Client: One tyrosine on my target, a PqqD family protein, has nanobody residues gathered all around it. How is this interface built?

Target sequence: MVSDPATIYPIRSEHVTWKALDGESVLLHLETGVYFSLNETGTAAWELFDGATPLAAVGEAICARFNVSAEQVRQDLFELTQTLQEEGLVEIHEDPATPPGTDRS

Starting nanobody: QVQLQESGGGLVQPGGSLRLSCAASGFTSSIYSMSWVRQAPGEGREWVSSISVKSGRTYYDDSVKGRFTIARDNVKNTLYLLMDSLKSDDTAVYYCTTSTESPSGMSRMDVWGQGTQVTVSS

In silico complex, binder last:
Amino acid sequence: MVSDPATIYPIRSEHVTWKALDGESVLLHLETGVYFSLNETGTAAWELFDGATPLAAVGEAICARFNVSAEQVRQDLFELTQTLQEEGLVEIHEDPATPPGTDRS
Amino acid sequence: QVQLQESGGGLVQPGGSLRLSCAASGFTSSIYSMSWVRQAPGEGREWVSSISVKSGRTYYDDSVKGRFTIARDNVKNTLYLLMDSLKSDDTAVYYCTTSTESPSGMSRMDVWGQGTQVTVSS
């Protein structure tokens, strides 16, 4: 079941290091040693996964930036977020997080 | 299934050059991007360079930009890394890796070669 994107807040895992490369990115999961890449739209979303921006707001930013339909973005963004969570690259919270630095709180 | 085989590594002096090759075989039509990643003794893996198959855009880590050139021969499905002005810090095993595109815009680097050793020493 798809959760309400206005109520979920993805946050990048602290176990991931990454580099932005002209609008794309390369990610490394430090515990598994697995590398990933993100295209331009995936990178734009990834940069907004700060735990304080709900997924709905991420989708709006992607629509505005890349001139793609809202329905396509919603579908792709949900799929991306699920895949990132399954790989341990993001966590999904139901309340906004305090911006970075707070462990376990 | 894609298979990757690196070659072209060796021992060179600082300031020297090498050309690495990575031959791709199998179901290569699914490849979204190809990359070079290196690992120095006692260190973690370090991404070096990537090329997008669809767009042809090339990307480099800052430590190698201007010295290394990534290129791909689409007909032979071979990835190259031209390494110039080599430094001792470039000593590492160099791996070729590929990823396949997903609709979500994320690609996992699932297929890795065995690696080729590059040693830069005076």
């Amino acid at each position: 079941m798809v959760s309400d994107p206005a109520t979920i807040y993805p946050i990048r895992s602290e176990h991931v290091t990454w580099k932005a490369l002209d609008g794309e990115s390369v990610l490394l999961h430090l515990e598994t040693g697995v590398y990933f890449s993100l295209n331009e739209t995936g990178t734009a979303a990834w940069e907004l996964f700060d735990g304080a921006t709900p997924l709905a707001a991420v989708g709006e930013a992607i629509c505005a930036r890349f001139n793609v339909s809202a329905e396509q973005v919603r579908q792709d963004l949900f799929e991306l977020t699920q895949t990132l969570q399954e790989e341990g690259l993001v966590e999904i919270h139901e309340d906004p997080a305090t911006p970075p630095g707070t462990d376990r709180s | 299934q894609v298979q990757l085989q690196e070659s072209g590594g060796g021992l060179v002096q600082p300031g020297g050059s090498l050309r690495l090759s990575c031959a791709a075989s199998g179901f290569t039509s699914s490849i979204y991007s190809m990359s070079w990643v290196r690992q120095a003794p006692g260190e973690g893996r370090e991404w070096v360079s990537s090329i997008s198959v669809k767009s042809g855009r090339t990307y480099y880590d800052d430590s190698v930009k201007g010295r290394f050139t990534i290129a791909r021969d689409n007909v032979k499905n071979t990835l190259y890394l031209l390494m110039d002005s080599l430094k001792s810090d470039d000593t590492a095993v160099y791996y070729c890796t590929t990823s396949t595109e997903s609709p979500s815009g994320m690609s996992r680097m699932d297929v890795w070669g065995q690696g080729t050793q590059v040693t830069v020493s005076s």

Consultant: That is Tyr35, on a target strand, numbering each chain sequentially with no antibody scheme. The structures and binding effects here are all computed, not measured. The binder's framework residues Val37, Arg45, Trp47 and Trp112 rest against the tyrosine. In its CDR3 loop, Gly105, Ser107 and Met109 form backbone hydrogen bonds with target Asn39, Ser37 and Tyr35, respectively, while Met106 and Arg108 reach toward a target helix.

Client: Is the serine 107 to threonine mutant a poorer binder than the start?

Consultant: Yes, it is predicted to be poorer. Serine pairs its backbone with target Ser37, whereas the mutant cannot be placed reliably. Threonine branches close to the backbone, which may be awkward where the chains run so near each other.

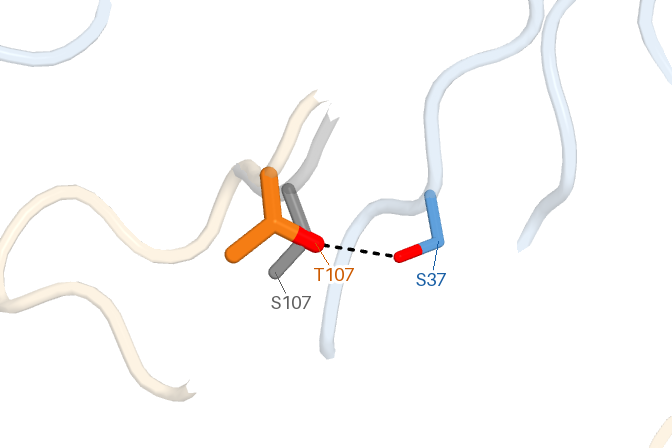
Serine 107 to threonine beside target Ser37, with the old side chain gray, the new one orange and target residues blue. Throughout, dashed lines are the polar contacts of just the one model drawn; the discussion ignores those that don't recur across predictions.

Client: Consider arginine 57 to lysine. Does it raise, lower or preserve binding?

Consultant: It roughly preserves predicted binding. Either side chain at this CDR2 position forms a salt bridge with target Asp22, suggesting that either positive group will serve. With nothing gained, arginine stays.

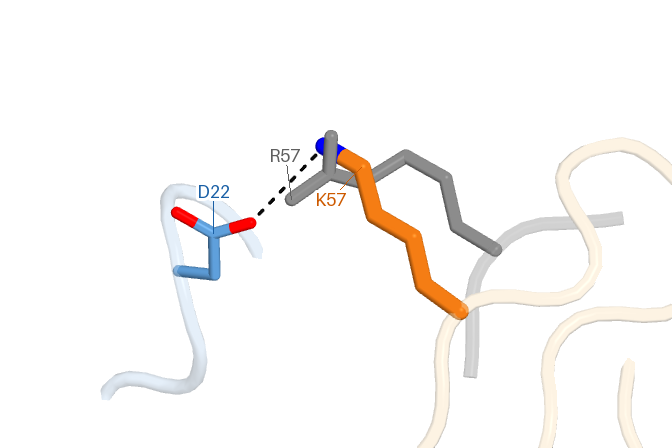
Arginine 57 to lysine beside target Asp22.

Client: Does arginine 108 to asparagine weaken or strengthen binding?

Consultant: It weakens computed binding. Arginine lies along target Val34 and Phe36 and ends in a salt bridge with Glu87. The mutant has no dependable bound structure, but short, neutral asparagine probably fills neither role.

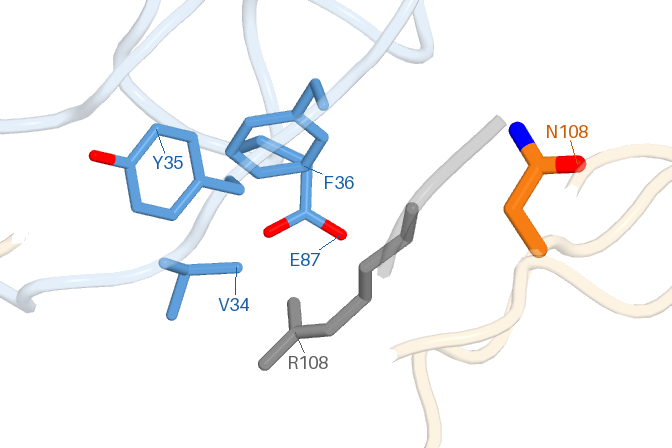
Arginine 108 to asparagine, overlaid on the earlier design's pose, with target Val34, Phe36 and Glu87.

Client: Which direction does binding move with glycine 105 to tyrosine?

Consultant: Downward, in the prediction. Glycine bonds to the backbone of target Asn39, and having no side chain may let it approach closely. A ring could obstruct that approach, though the mutant's placement is uncertain.

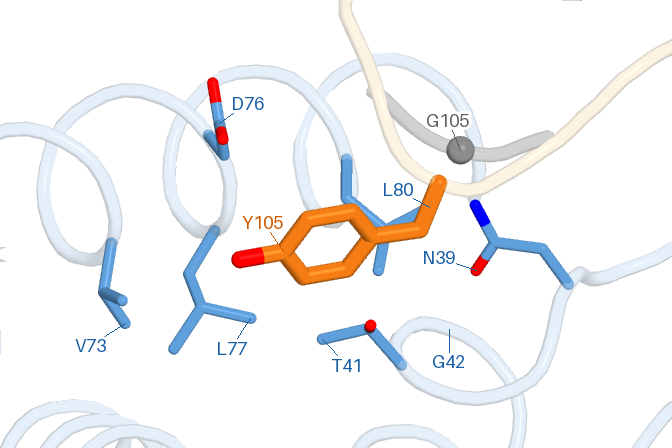
Glycine 105 to tyrosine near target Asn39, Thr41, Gly42 and Leu80.

Client: Does methionine 106 to asparagine compromise binding?

Consultant: Yes, it is expected to. Methionine occupies a largely hydrophobic pocket between the target's strand residues Phe36 and Leu38 and helix residues Thr83 and Leu84. No trustworthy arrangement emerges with asparagine, whose polar amide would probably shed water there for little return.

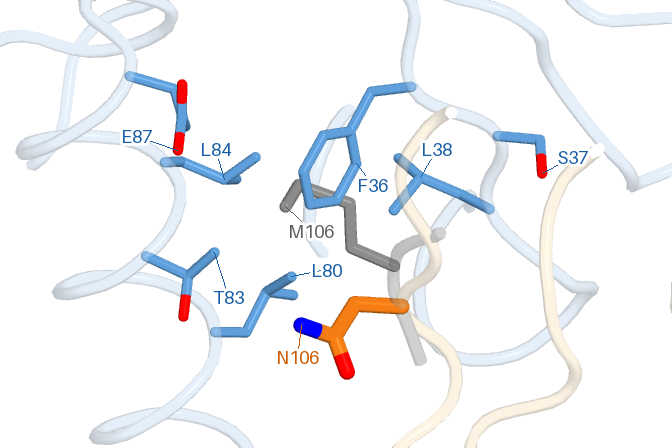
Methionine 106 to asparagine among target Phe36, Leu38, Thr83 and Leu84.

Client: Is the arginine 108 to methionine mutant a poorer binder than the start?

Consultant: Yes, poorer by prediction, and its position on the target is unresolved. Methionine could in principle cover target Val34 and Phe36 as arginine does, but it cannot form the salt bridge with Glu87. Together with asparagine, this suggests that the charge matters.

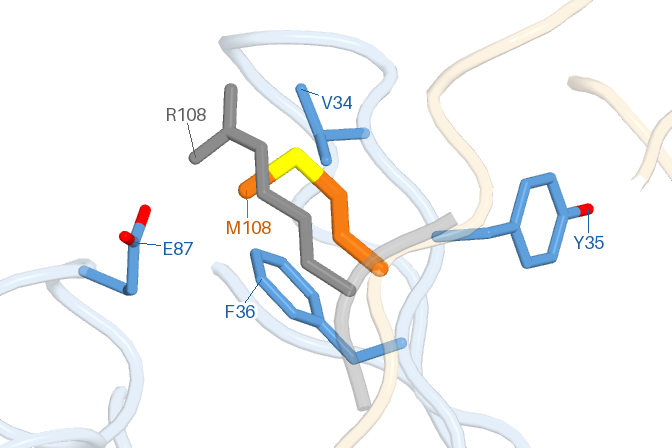
Arginine 108 to methionine near target Val34, Phe36 and Glu87.

Client: Take methionine 106 to leucine. Does it raise, lower or preserve binding?

Consultant: It raises predicted binding, giving a new best design so far. Leucine keeps methionine's pocket contacts and adds target Leu89, although binder Val37 loses touch with target Tyr35. A branched, less flexible hydrophobic side chain seems to fit this pocket more snugly.

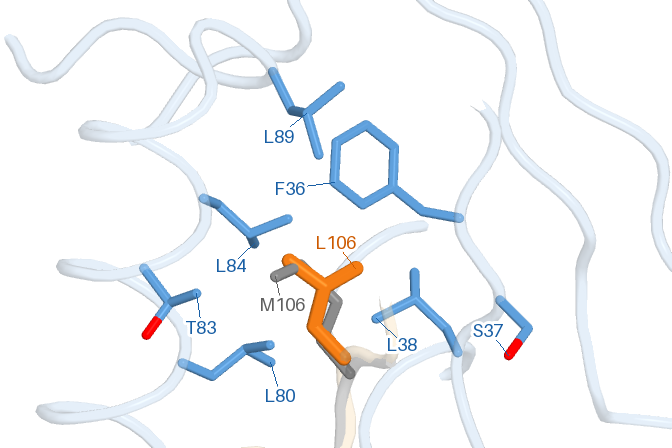
Methionine 106 to leucine among target Phe36, Leu38, Thr83, Leu84 and Leu89.

Client: With Leu106 carried forward, does glycine 105 to leucine weaken or strengthen binding?

Consultant: It greatly weakens modelled binding. Glycine's backbone bond to target Asn39 gives way to a complex too uncertain to interpret. Aromatic and aliphatic replacements both fare worse, so a shortage of room is a plausible cause.

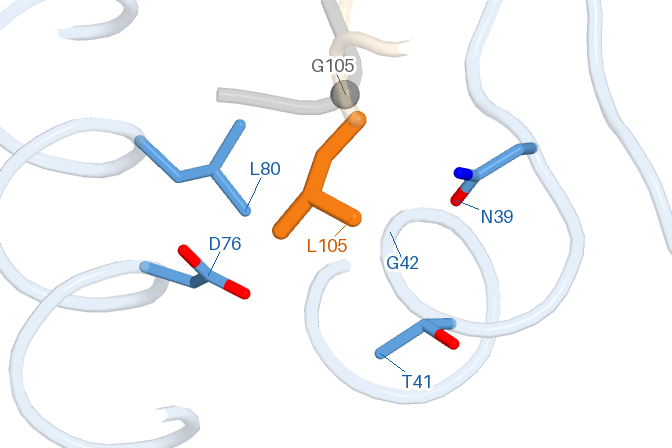
Glycine 105 to leucine near target Asn39, Thr41, Gly42 and Leu80.

Client: Which way does binding move with leucine 106 to proline?

Consultant: Steeply downward, as computed, with no credible bound arrangement. Proline probably cannot fill the pocket as leucine does. Its ring also constrains the backbone, which could disturb the hydrogen bonds made by binder Gly105 and Ser107 on either side.

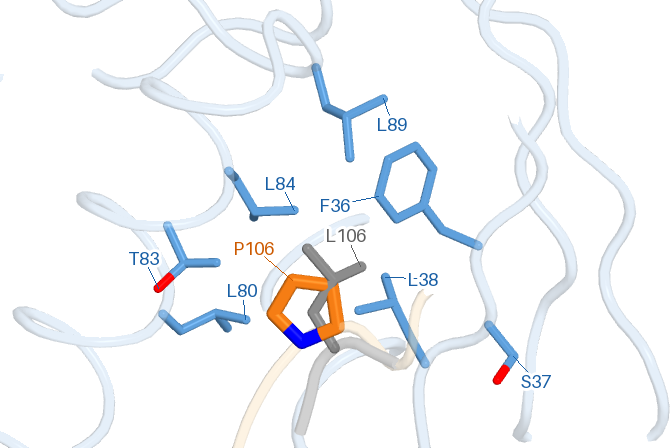
Leucine 106 to proline among target Phe36, Leu38, Leu84 and Leu89.

Client: Does serine 99 to threonine compromise binding relative to the best design so far?

Consultant: No, predicted binding about matches it. Both residues merely graze target Ser37 from CDR3, so the extra methyl group probably has little to do. Binder Ser104 loses its contact with target Leu80 at no evident cost. Ser99 stays.

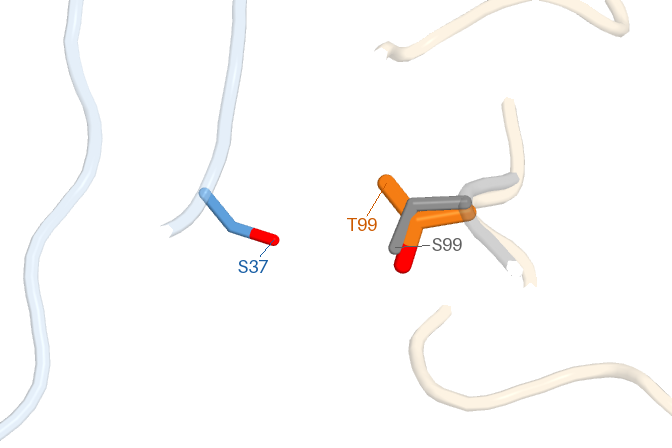
Serine 99 to threonine beside target Ser37.

Client: Is the methionine 109 to leucine mutant a poorer binder?

Consultant: Yes, it is modelled as poorer. The backbone bond and packing with target Tyr35 persist, while the side chain trades target Val26 for Phe36. Binder Trp47 also leaves Val26, and binder Tyr59 gains a contact with target Asp22. Reduced coverage of Val26 may contribute to the decline.

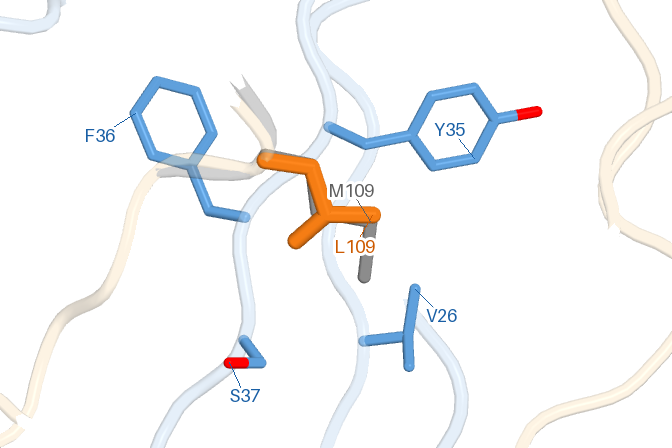
Methionine 109 to leucine near target Val26, Tyr35 and Phe36.

Client: Consider methionine 109 to phenylalanine. Is binding raised, lowered or preserved?

Consultant: Raised, according to the prediction, so Phe109 joins Leu106 in the best design so far. It keeps both interactions with target Tyr35 and exchanges Val26 for Phe36, while binder Ser104 loses target Leu80. Leucine touches the same partners, so these alone do not explain the gain. A broad aromatic face may lie better against Tyr35, and binder Trp47 keeps its Val26 contact this time.

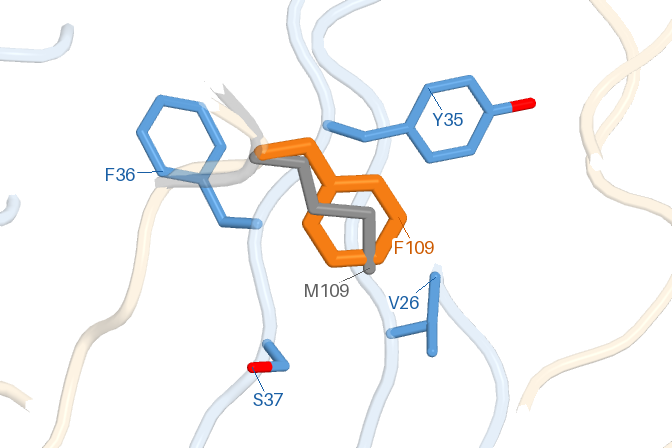
Methionine 109 to phenylalanine near target Val26, Tyr35 and Phe36.

Client: On this background, does serine 107 to threonine weaken or strengthen binding?

Consultant: It weakens predicted binding. Threonine retains the backbone pairing with target Ser37 and even adds a hydrogen bond to that residue. The contacts leave the loss unexplained, but an added bond need not repay the cost of displacing water or accommodating a branch.

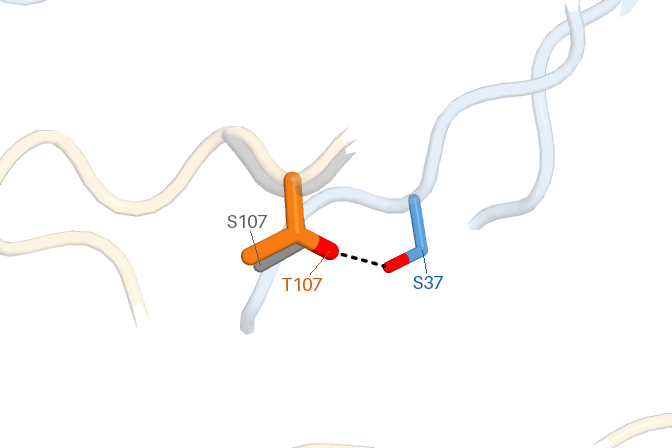
Serine 107 to threonine beside target Ser37.

Client: Which direction does binding take with serine 52 to arginine?

Consultant: Upward, as modelled, and the mutation is carried forward. Serine at this CDR2 position has no consistent partner, whereas arginine forms a salt bridge with target Glu24. Its length and positive charge apparently engage an acidic group beyond serine's reach.

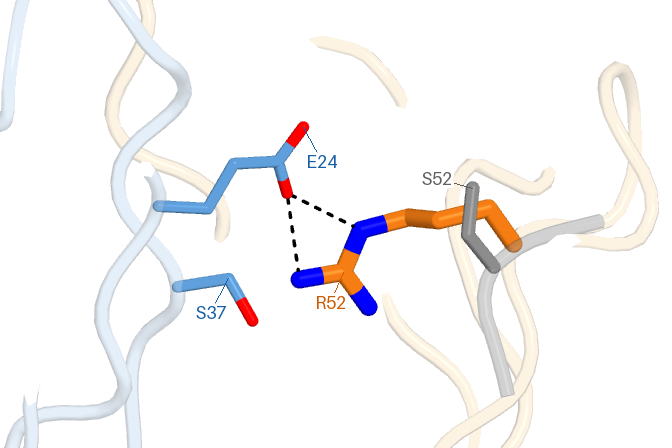
Serine 52 to arginine near target Glu24 and Ser37.

Client: Does phenylalanine 109 to tyrosine compromise binding relative to that design?

Consultant: Yes, computed binding suffers. Both rings rest on target Tyr35 and Phe36, with the backbone bond intact. However, a hydrogen bond from binder Tyr32 in CDR1 to target Glu24 disappears. The added hydroxyl may unsettle its neighbours or be costly to bury.

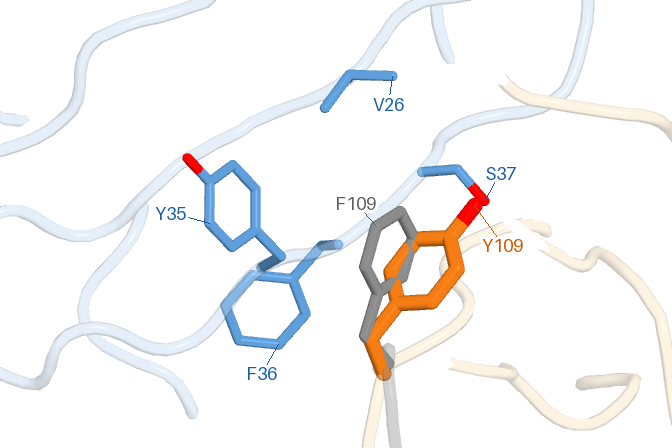
Phenylalanine 109 to tyrosine near target Val26, Tyr35, Phe36 and Ser37.

Client: Is the leucine 106 to phenylalanine mutant a poorer binder than the best design so far?

Consultant: Yes, it is expected to be poorer. The ring keeps leucine's partners and adds target Leu80 and Glu87. Elsewhere, binder Ser104 shifts from target Glu79 to Leu80, binder Tyr32 loses target Glu24, and binder Trp112 loses target Tyr35. An oversized residue may touch more of the pocket while pushing the rest of the interface out of place.

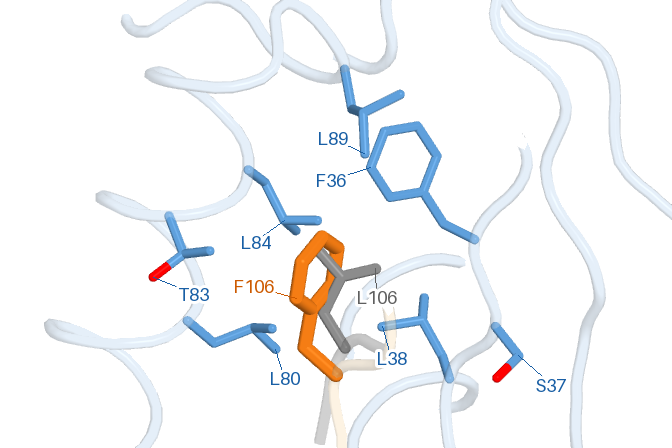
Leucine 106 to phenylalanine among target Phe36, Leu38, Leu80 and Leu84.

Client: With Arg52 present, does serine 107 to threonine raise, lower or preserve binding?

Consultant: It lowers predicted binding here too. The backbone pairing and extra hydrogen bond with target Ser37 recur, while binder Tyr32 and Ser104 lose target Glu24 and Glu79, respectively. Those losses are particular to this background, so the branch itself is a likelier common cause.

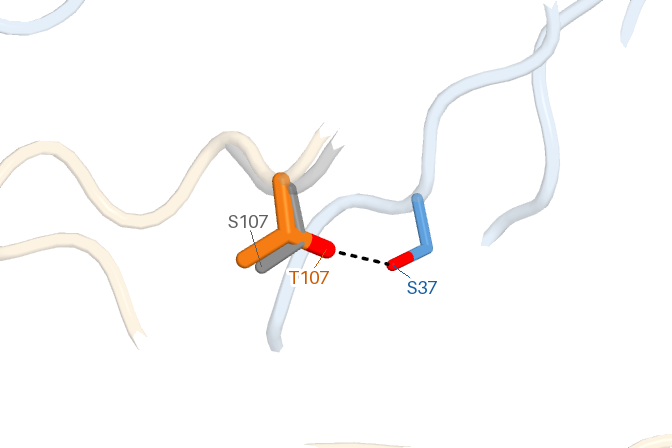
Serine 107 to threonine next to target Ser37.

Client: Does leucine 106 to aspartate weaken or strengthen binding?

Consultant: It sharply weakens computed binding, leaving no reliable picture of the complex. Leucine sits among mostly nonpolar target side chains, and burying a negative charge there would probably be very costly.

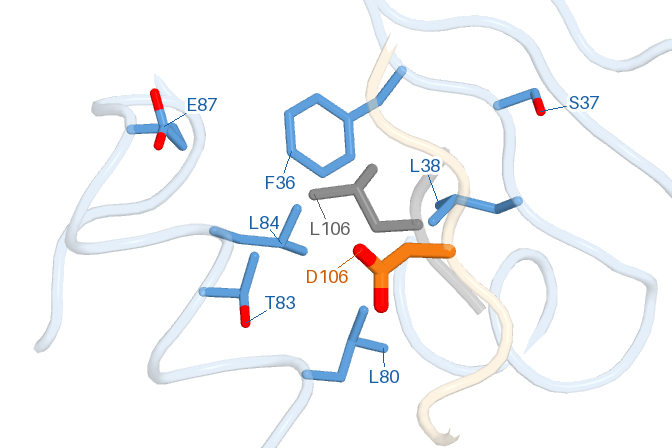
Leucine 106 to aspartate among target Phe36, Leu38, Leu84 and Glu87.

Client: Which design is best overall?

Consultant: The one combining methionine 106 to leucine, methionine 109 to phenylalanine and serine 52 to arginine. It is predicted to bind far better than the start, and its interface is modelled with confidence.

Final nanobody: QVQLQESGGGLVQPGGSLRLSCAASGFTSSIYSMSWVRQAPGEGREWVSSIRVKSGRTYYDDSVKGRFTIARDNVKNTLYLLMDSLKSDDTAVYYCTTSTESPSGLSRFDVWGQGTQVTVSS

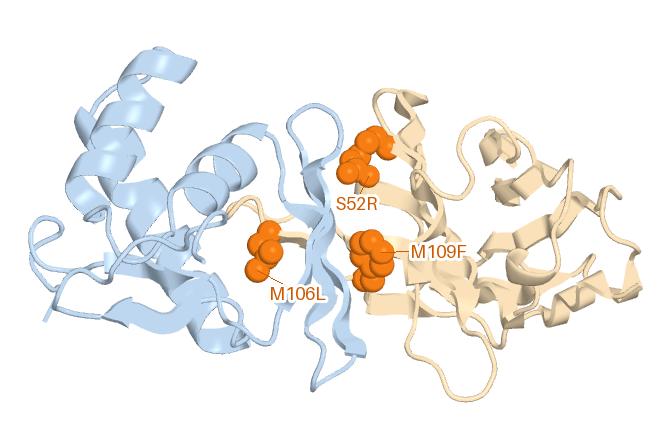
The final complex, with the target pale blue, the binder pale orange and side chains that differ from the start as orange spheres.

Client: What does this target want from a binder?

Consultant: The predictions favor a CDR3 whose backbone pairs with target Tyr35, Ser37 and Asn39. Along that loop, they prefer glycine at 105, leucine in the hydrophobic pocket at 106, serine at 107, arginine reaching target Glu87 from 108, and phenylalanine against target Tyr35 and Phe36 at 109. Around this core, binder Trp47 and Trp112 cover Tyr35, while binder Arg52, Arg57 and Asp61 meet opposite charges on target Glu24, Asp22 and Lys19. Lysine serves about equally at 57, as does threonine at 99.

They disfavor bulk at 105, threonine at 107, neutral replacements at 108, and leucine or tyrosine at 109. At 106, they favor a medium-sized hydrophobic side chain over a polar amide or an aromatic ring, and weigh most heavily against proline or a negative charge.